# Antibody substitutions against a RelE/ParE family toxin

The target is a RelE/ParE family toxin from a type II toxin-antitoxin system of Pseudidiomarina.

Target sequence: MTTIVNYSDSFISQLDAEFNYLRKKVGSRASSEWLAQIMKRFETKVKPFPLSCPRCDEAMVLGYDNYYEYIDAKSQCRVIYRFNEQVTALLFIRTRQDLRDQLFQLVLMSP

Starting antibody Fv, numbered sequentially along each chain: VH: QVQLVQSGAEVKKPGASVKVSCKASGMTFTSSNIHWVRQAPGQGLEWMGYIALRNGNTKYNEKFKGKATMTSDTSASTAYMELSSLRSDDTAVYYCARSFIVSPEPSYWGQGTTVTVSS VL: DIVMTQSPSTLSASVGDRVTITCKASQSINKKLAWYQQKPGKAPKLLIDDASNLDSGVPSRFSGSGSGTEFTLTISSLQPDDFATYFCQQYKSFPLTFGQGTKLEIK

Computed backbone of the complex, before any changes:
């Protein structure tokens, strides 16, 4: 069974920040390939098995039990996603720092 | 490794349509915008527009609105551009090019598709 | 539309020469400028983006500089493989626009 994966504006914004950081170090093509491979590995994991990643503890503290955390082994980057019939990638982060604050802002801004 | 492979050369008569394909491999389809750029014989490069592969949204250069239609097929990993009501001055090489979804500069280019419009 | 003007349109040079190609934008594009190399019958190849960031695999003899409205591409010591047409392209705003190109020819 294959689930549709969507990417939120908050995910895209964080991806943009990481891309701009990396391209100053290794150039735009190498940066885009690195990040696109993270997205590919994420999709490969969650499309067939959307519930296979651990639940996001920070979201559970806020009262939400349908948020999950994918950790990309090669990059150690993390994707926080929500699952409700479809996967929605909400955050792209390098560390857990400020994750609770970021999730709180998403909840306040989301209907 | 990112690769863009375009469909082969086309010879058309004035008034016809042509649909050029651009098959993408080695990339996450949803992380890409596919641009179309034309180059008339002996001329420079002219940006025609792009399609965002994650949601199908398009942005056209005003010059090509009504002339070009950009679409995509996620299951085939392919972007398309259709040119309608061809005229002789539509003779050009048409390139597809990929940009990463967060940066609009094209970074990978297809080999180009020559479209020749003649009587 | 932002107009990109390249100079010179044609440049003759010898292997080993230092050459400079300039690109002028009709309004500020900050550093949102790319340089491409195109050989006859081939697609453009990205050399530089963000005005000065070399793409991976591009020889270090290529360099870019500039910000705002004026930008340069420099090749410090020409090699035979460098004879081609060079385009600048702004990506500050849509529509994306290219310079007319600079043809670099062997003298």
């Amino acid at each position: 069974m294959t689930t549709i994966v969507n990417y939120s504006d908050s995910f895209i914004s964080q991806l943009d920040a990481e891309f701009n950081y990396l391209r100053k170090k290794v150039g735009s093509r190498a940066s885009s390939e690195w990040l696109a491979q993270i997205m590919k590995r994420f999709e490969t994991k969650v499309k067939p098995f959307p519930l296979s990643c651990p639940r996001c503890d920070e979201a559970m503290v806020l009262g939400y039990d349908n948020y999950y955390e994918y950790i990309d082994a090669k990059s150690q980057c993390r994707v926080i996603y929500r699952f409700n019939e479809q996967v929605t990638a909400l955050l792209f982060i390098r560390t857990r720092q400020d994750l609770r604050d970021q999730l709180f802002q998403l909840v306040l801004m989301s209907p | 490794q990112v690769q863009l492979v375009q469909s082969g050369a086309e010879v058309k008569k004035p008034g016809a349509s042509v649909k050029v394909s651009c098959k993408a491999s080695g990339m996450t389809f949803t992380s890409s915008n596919i641009h179309w750029v034309r180059q008339a014989p002996g001329q420079g490069l002219e940006w025609m527009g792009y399609i965002a592969l994650r949601n199908g949204n398009t942005k056209y250069n005003e010059k090509f609105k009504g002339k070009a239609t950009m679409t995509s097929d996620t299951s085939a990993s392919t972007a398309y551009m259709e040119l309608s009501s061809l005229r002789s001055d539509d003779t050009a090489v048409y390139y597809c090019a990929r940009s990463f979804i967060v940066s609009p500069e094209p970074s990978y280019w297809g080999q180009g598709t020559t479209v020749t419009v003649s009587s | 539309d932002i107009v990109m003007t390249q100079s010179p349109s044609t440049l003759s040079a010898s292997v080993g020469d230092r050459v400079t190609i300039t690109c002028k934008a009709s309004q500020s594009i900050n550093k949102k400028l790319a340089w491409y190399q195109q050989k006859p019958g081939k697609a453009p190849k990205l050399l530089i983006d963000d005005a000065s960031n070399l793409d991976s695999g591009v020889p270090s003899r290529f360099s870019g500089s500039g910000s705002g409205t004026e930008f340069t591409l420099t090749i410090s010591s020409l090699q035979p493989d460098d004879f081609a047409t060079y385009f600048c392209q702004q990506y500050k705003s849509f529509p994306l626009t290219f310079g007319q190109g600079t043809k670099l020819e062997i003298k």

All structures, and all judgments of whether binding improves, weakens or holds steady, come from computation rather than experiment.

## 1. Heavy Phe100 and light Asp49

Changing heavy phenylalanine 100 to valine and light aspartate 49 to asparagine is predicted to destabilize the complex severely. In the starting parent sequence, heavy Phe100 in CDR-H3 rests against target Leu15, Phe19, Ser32, Leu35 and Ala36, while light Asp49 in the framework hydrogen-bonds to target Ser28. The variant cannot be placed reliably on the target, and the effects of its substitutions cannot be separated.

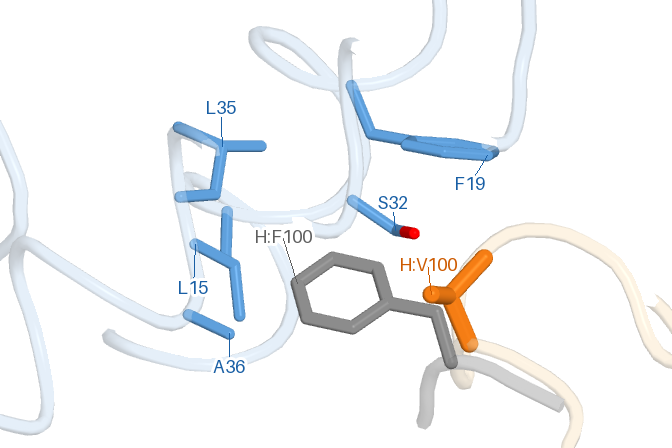
Heavy phenylalanine 100 to valine, overlaid on the parent's pose, with the old side chain gray, the new one orange and target Leu15, Phe19, Ser32, Leu35 and Ala36 blue. In every panel, a dashed line is a polar contact in that particular model; a bond that most other predictions lack is treated as absent in the text.

## 2. Heavy Arg98

Heavy arginine 98 to glutamine is predicted to stabilize the complex. This CDR-H3 arginine only grazes target Ser32 and Ala36, and glutamine makes no lasting contact. Nearby, heavy Ser107 gains a backbone hydrogen bond to target Arg29, while heavy Ile101 loses contact with target Leu15. The benefit may be indirect, through loop shape or reduced positive charge near an arginine-bearing surface. This variant becomes the parent sequence.

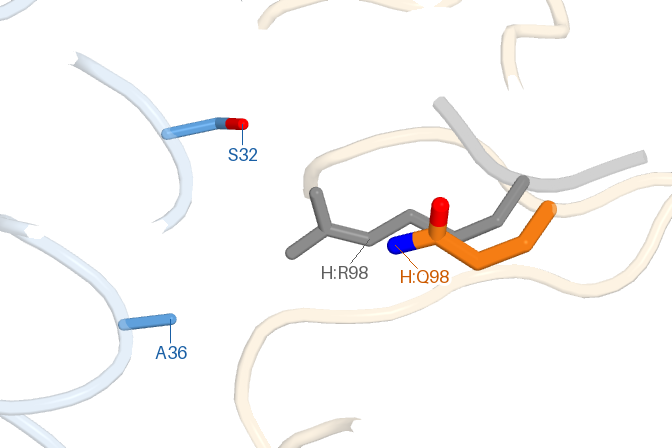
Heavy arginine 98 to glutamine, beside target Ser32 and Ala36.

## 3. Heavy Val102

The prediction for heavy valine 102 to arginine is a less stable complex. Valine, in CDR-H3, lies against target Leu15, Asp16 and Phe19. Arginine keeps Asp16, reaches Ile12 and hydrogen-bonds to Ser13 of the target, but leaves Leu15 and Phe19. The new polar contact seems poor compensation for that hydrophobic packing, and valine stays.

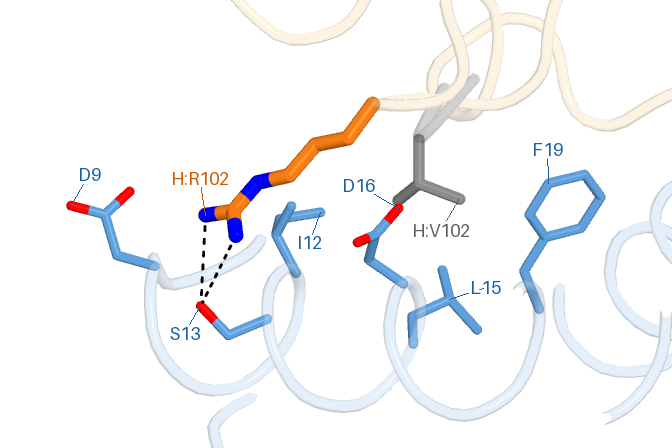
Heavy valine 102 to arginine, among target Ile12, Ser13, Leu15, Asp16 and Phe19.

## 4. Heavy Phe100

Heavy phenylalanine 100 to asparagine is predicted to destabilize the complex greatly. No dependable binding arrangement emerges, so the new contacts are unknown. A small polar amide presumably cannot replace an aromatic ring on the helical patch around target Leu15, Phe19 and Leu35. The parent sequence is unchanged.

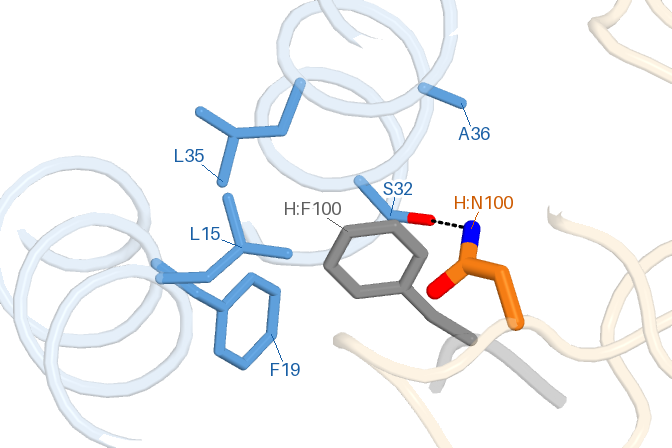
Heavy phenylalanine 100 to asparagine, with target Leu15, Phe19, Ser32, Leu35 and Ala36.

## 5. Heavy Tyr108

Predicted stability is about the same after changing heavy tyrosine 108 to methionine. The CDR-H3 tyrosine leans on target Arg29 and hydrogen-bonds to target Glu33, whereas methionine merely brushes Arg29. Heavy Glu105 also loses its salt bridge to target Arg23, and heavy Ser107 its backbone bond to target Arg29. The contacts do not explain why these losses cost so little. Tyrosine is retained.

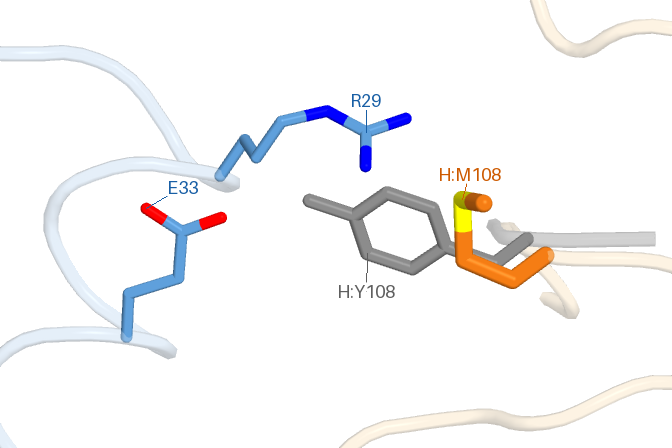
Heavy tyrosine 108 to methionine, near target Arg29 and Glu33.

## 6. Light Asn53

With light asparagine 53 changed to isoleucine, the complex is predicted to be more stable. Asparagine in this CDR-L2 position hardly reaches target Arg23, but isoleucine packs against both Arg23 and target Gly27. An arginine has a nonpolar stalk beneath its charged tip, which may suit a hydrophobic neighbour. Although heavy Thr30 loses its packing against target Glu43, the substitution is carried forward.

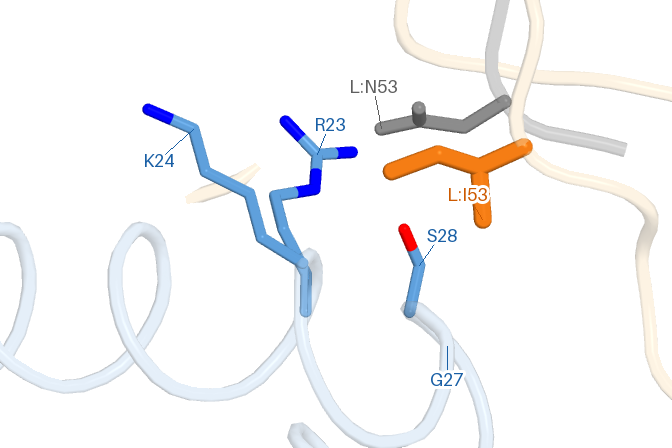
Light asparagine 53 to isoleucine, beside target Arg23, Lys24, Gly27 and Ser28.

## 7. Heavy Val102 and Ser107

Together, heavy valine 102 to isoleucine and heavy serine 107 to glutamine are predicted to destabilize the complex. Isoleucine keeps valine's contacts and adds target Ile12. Glutamine keeps the backbone bond to target Arg29, packs against it and hydrogen-bonds to target Ser32. However, heavy Thr28 loses its bond to the backbone of target Ala36, and light Asp55 its packing against target Arg29. The bulkier CDR-H3 may shift the fit, but neither substitution can be singled out. Both are dropped.

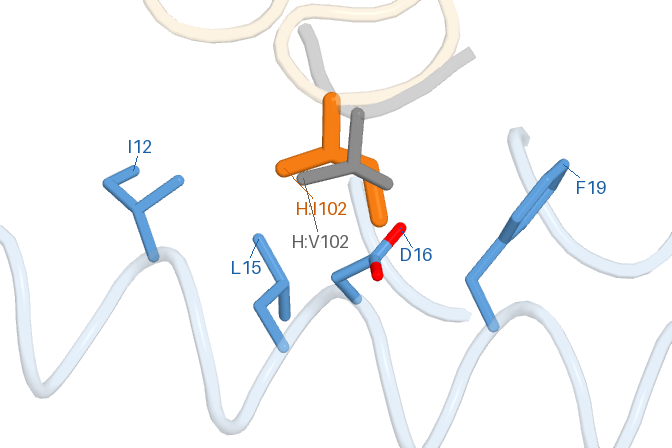
Heavy valine 102 to isoleucine, with target Ile12, Leu15, Asp16 and Phe19.

## 8. Heavy Ile101 and light Asp49

This variant combines heavy isoleucine 101 to methionine with light aspartate 49 to serine, and predicted stability falls. Methionine covers the same target residues as the CDR-H3 isoleucine: Ile12, Leu15 and Met39. Serine preserves the hydrogen bond to target Ser28 but lacks the salt bridge that aspartate now makes with target Arg23. Losing that charge pair may outweigh gains elsewhere, including a hydrogen bond from light Tyr91 to the same arginine. Neither substitution is kept.

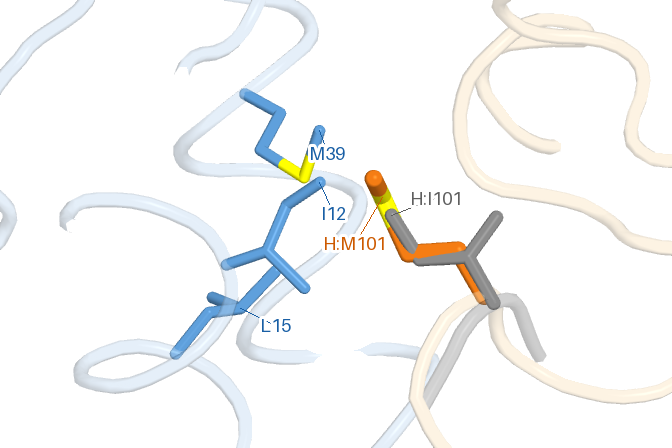
Heavy isoleucine 101 to methionine, with target Ile12, Leu15 and Met39.

## 9. Heavy Ala52 and light Asp49

A large destabilization is predicted for heavy alanine 52 to asparagine paired with light aspartate 49 to serine. Heavy position 52, in CDR-H2, has no persistent target contact in either form. Serine offers target Arg23 a hydrogen bond in place of the salt bridge, the bond to target Ser28 disappears, and contacts around target Arg29 rearrange. The contacts leave asparagine's part unexplained, and the parent sequence stands.

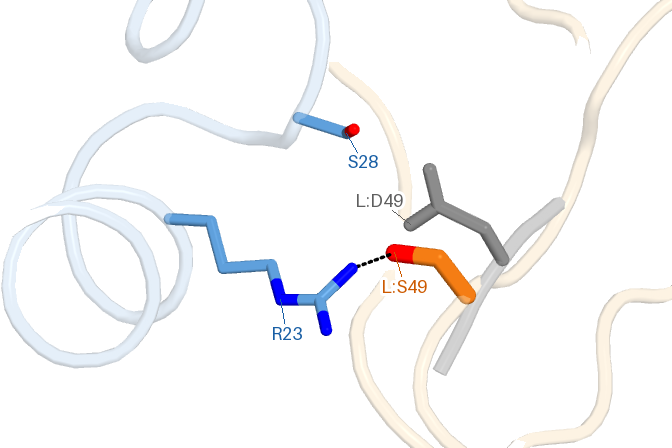
Light aspartate 49 to serine, beside target Arg23 and Ser28.

## 10. Heavy Phe100

Heavy phenylalanine 100 to asparagine, now in the parent carrying light Ile53, is again predicted to destabilize the complex severely. As before, the antibody has no trustworthy placement. The added light-chain packing apparently cannot make up for the missing ring, so phenylalanine remains.

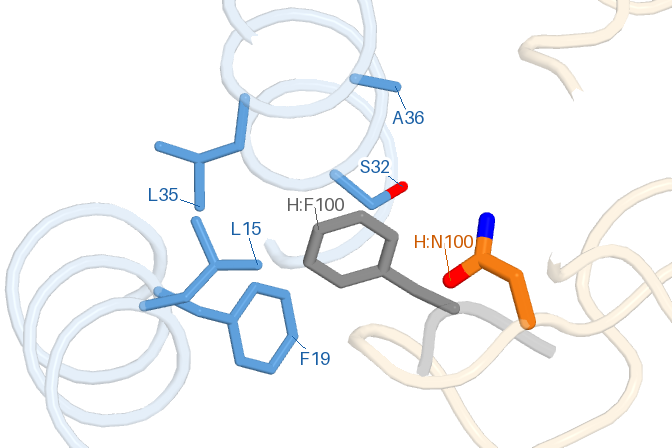
Heavy phenylalanine 100 to asparagine, among target Leu15, Phe19, Ser32, Leu35 and Ala36.

## 11. Light Asp49

On its own, light aspartate 49 to serine is predicted to destabilize the complex. The hydrogen bond to target Ser28 survives, and light Asp55 gains one to the backbone of target Arg29, but the salt bridge to target Arg23 is gone. This isolates the substitution shared by variants 8 and 9 and suggests that the negative charge matters. Aspartate stays.

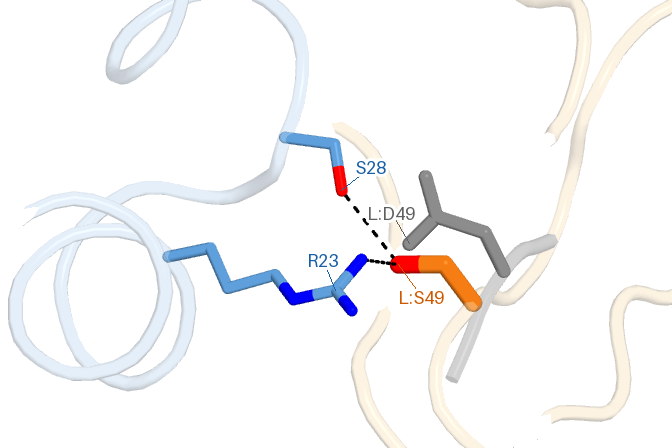
Light aspartate 49 to serine, with target Arg23 and Ser28.

## 12. Heavy Thr28 and Ser31

Changing heavy threonine 28 to tryptophan and heavy serine 31 to tryptophan lowers predicted stability. In CDR-H1, heavy Trp28 rests on target Ala36 but gives up threonine's bond to that backbone and its contact with target Lys40. Heavy Trp31 keeps target Met39, adds target Tyr7 and Leu15, and hydrogen-bonds to target Glu43. Meanwhile, heavy Thr30 loses its bond to that glutamate and heavy Phe100 its contact with that leucine. The large rings may displace existing interactions, and the pair is discarded.

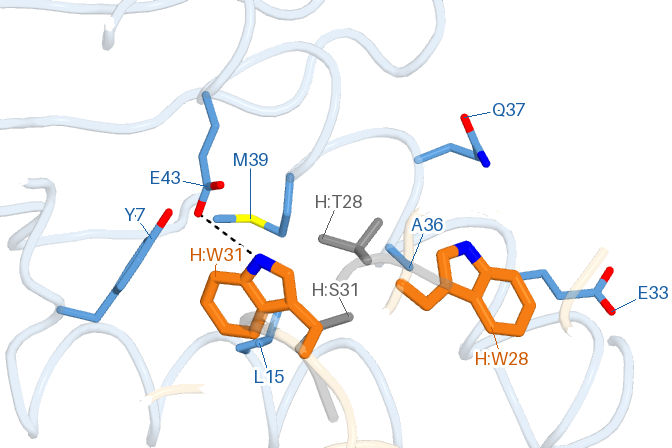
Heavy threonine 28 to tryptophan and serine 31 to tryptophan, near target Tyr7, Leu15, Ala36, Met39 and Glu43.

## 13. Heavy Val102

In the current parent sequence, heavy valine 102 to arginine is predicted to destabilize the complex strongly. Arginine hydrogen-bonds to target Ser13 and, through its backbone, to target Asp16, but again abandons target Leu15 and Phe19. As in variant 3, heavy Phe100 loses target Ala36 and heavy Ser107 its bond to target Arg29, suggesting a disturbance along the loop. Valine is retained.

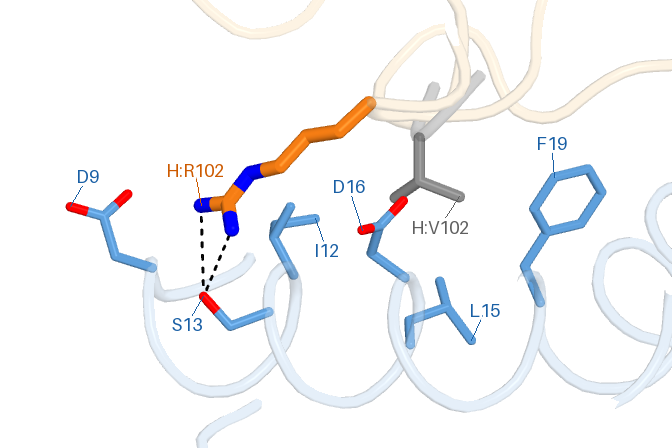
Heavy valine 102 to arginine, with target Ile12, Ser13, Leu15, Asp16 and Phe19.

## 14. Heavy Ser31

Heavy serine 31 to alanine is predicted to stabilize the complex. Serine contacts target Met39, while alanine contacts target Ala36 as well. Heavy Thr28 also gains packing against target Ala36, and heavy Thr30 against target Glu43. Removing the hydroxyl plausibly lets CDR-H1 settle against a nonpolar stretch of helix. Alanine joins the parent sequence.

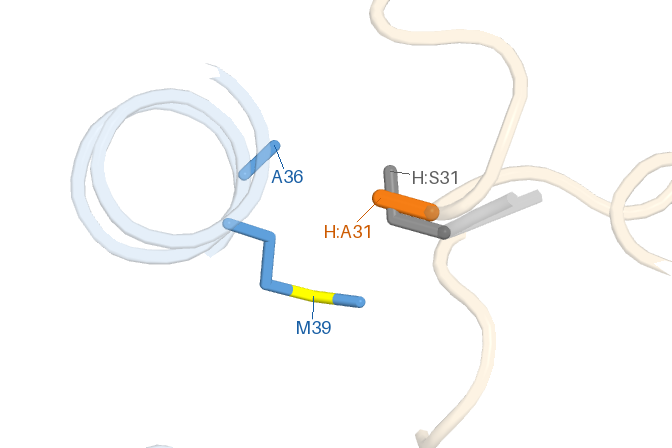
Heavy serine 31 to alanine, beside target Ala36 and Met39.

## 15. Light Asp55

Light aspartate 55 to tryptophan leaves predicted stability essentially unchanged. The CDR-L2 aspartate forms a salt bridge with target Arg29, whereas tryptophan lies against target Ser28 and Arg29, and heavy Tyr108 stops packing against that arginine. The ring's surface may roughly repay the lost interactions. The parent sequence keeps aspartate.

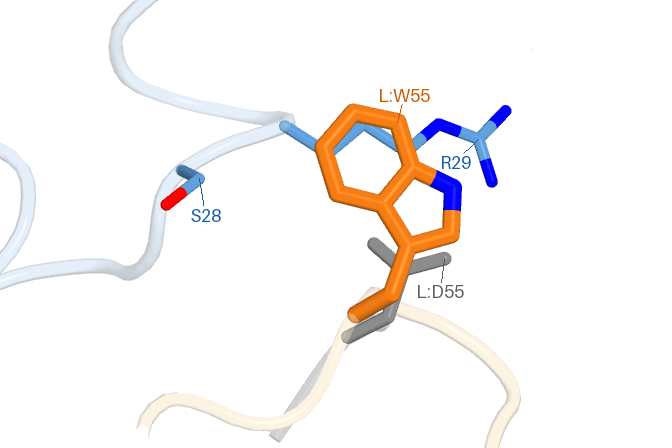
Light aspartate 55 to tryptophan, with target Ser28 and Arg29.

## 16. Heavy Thr30 and Pro106

A more stable complex is predicted when heavy threonine 30 to serine accompanies heavy proline 106 to leucine. Serine keeps the CDR-H1 hydrogen bond to target Glu43 without threonine's packing. Neither proline nor leucine in CDR-H3 touches the target consistently, so the contacts do not explain the gain. Replacing proline might relax the loop, but neither substitution is tested alone. Both are carried forward.

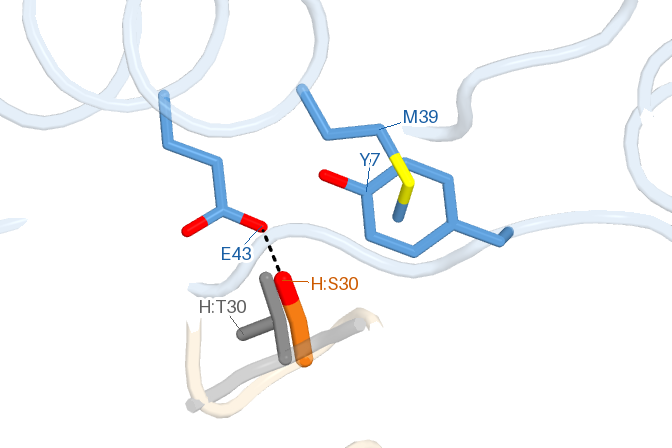
Heavy threonine 30 to serine, near target Tyr7, Met39 and Glu43.

## 17. Heavy Arg54 and light Ile53

Heavy arginine 54 to lysine with light isoleucine 53 to phenylalanine is predicted to destabilize the complex. The CDR-H2 arginine skims target Tyr7 and Ile12, and the isoleucine packs against target Arg23, but neither replacement holds a contact. Lost packing at Arg23 would fit variant 6, though lysine may also contribute. Neither is adopted.

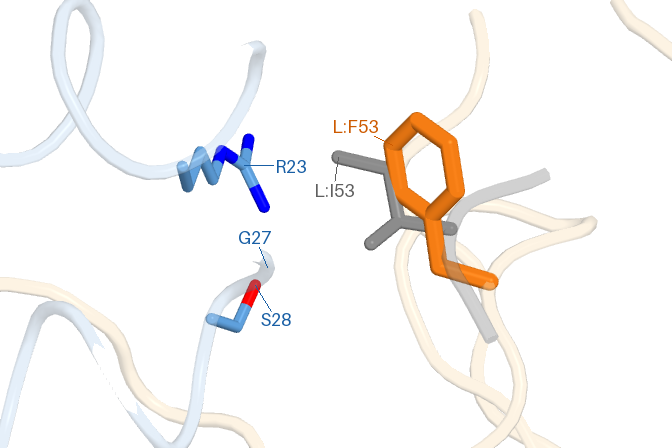
Light isoleucine 53 to phenylalanine, beside target Arg23, Gly27 and Ser28.

## What the predictions favor

The best design is variant 16, which carries heavy Ser30, Ala31, Gln98 and Leu106 and light Ile53. Its complex is predicted to be far more stable than the starting one, and its interface is modelled with confidence.

Final sequence: VH: QVQLVQSGAEVKKPGASVKVSCKASGMTFSASNIHWVRQAPGQGLEWMGYIALRNGNTKYNEKFKGKATMTSDTSASTAYMELSSLRSDDTAVYYCAQSFIVSPELSYWGQGTTVTVSS VL: DIVMTQSPSTLSASVGDRVTITCKASQSINKKLAWYQQKPGKAPKLLIDDASILDSGVPSRFSGSGSGTEFTLTISSLQPDDFATYFCQQYKSFPLTFGQGTKLEIK

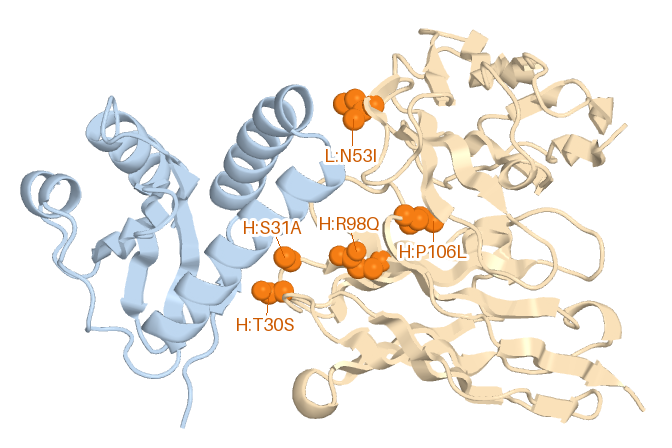
The whole final complex, with the target pale blue, the antibody pale orange and side chains that differ from the start as orange spheres.

The predictions favor a hydrophobic CDR-H3 against the target's helices: aromatic heavy Phe100, with heavy Ile101 and Val102, covering target Leu15, Phe19, Leu35, Ala36 and Met39. Alongside, they favor small CDR-H1 residues, with alanine at heavy 31 and hydroxyl-bearing residues at heavy 28 and 30 bonding to the target's Ala36 backbone and Glu43. Heavy Gln98 is preferred to arginine despite making no steady contact.

Around target Arg23, the preference is for negative charge at light 49 and a branched nonpolar side chain at light 53, with heavy Glu105 supplying another salt bridge. The region around target Arg29 appears more tolerant, accepting methionine at heavy 108 or tryptophan at light 55 without clear gain or loss.

The predictions argue against a small polar residue at heavy 100, arginine at heavy 102, removing the charge at light 49, and paired tryptophans in CDR-H1. Larger side chains that add contacts can still lower predicted stability, apparently by disturbing those already in place.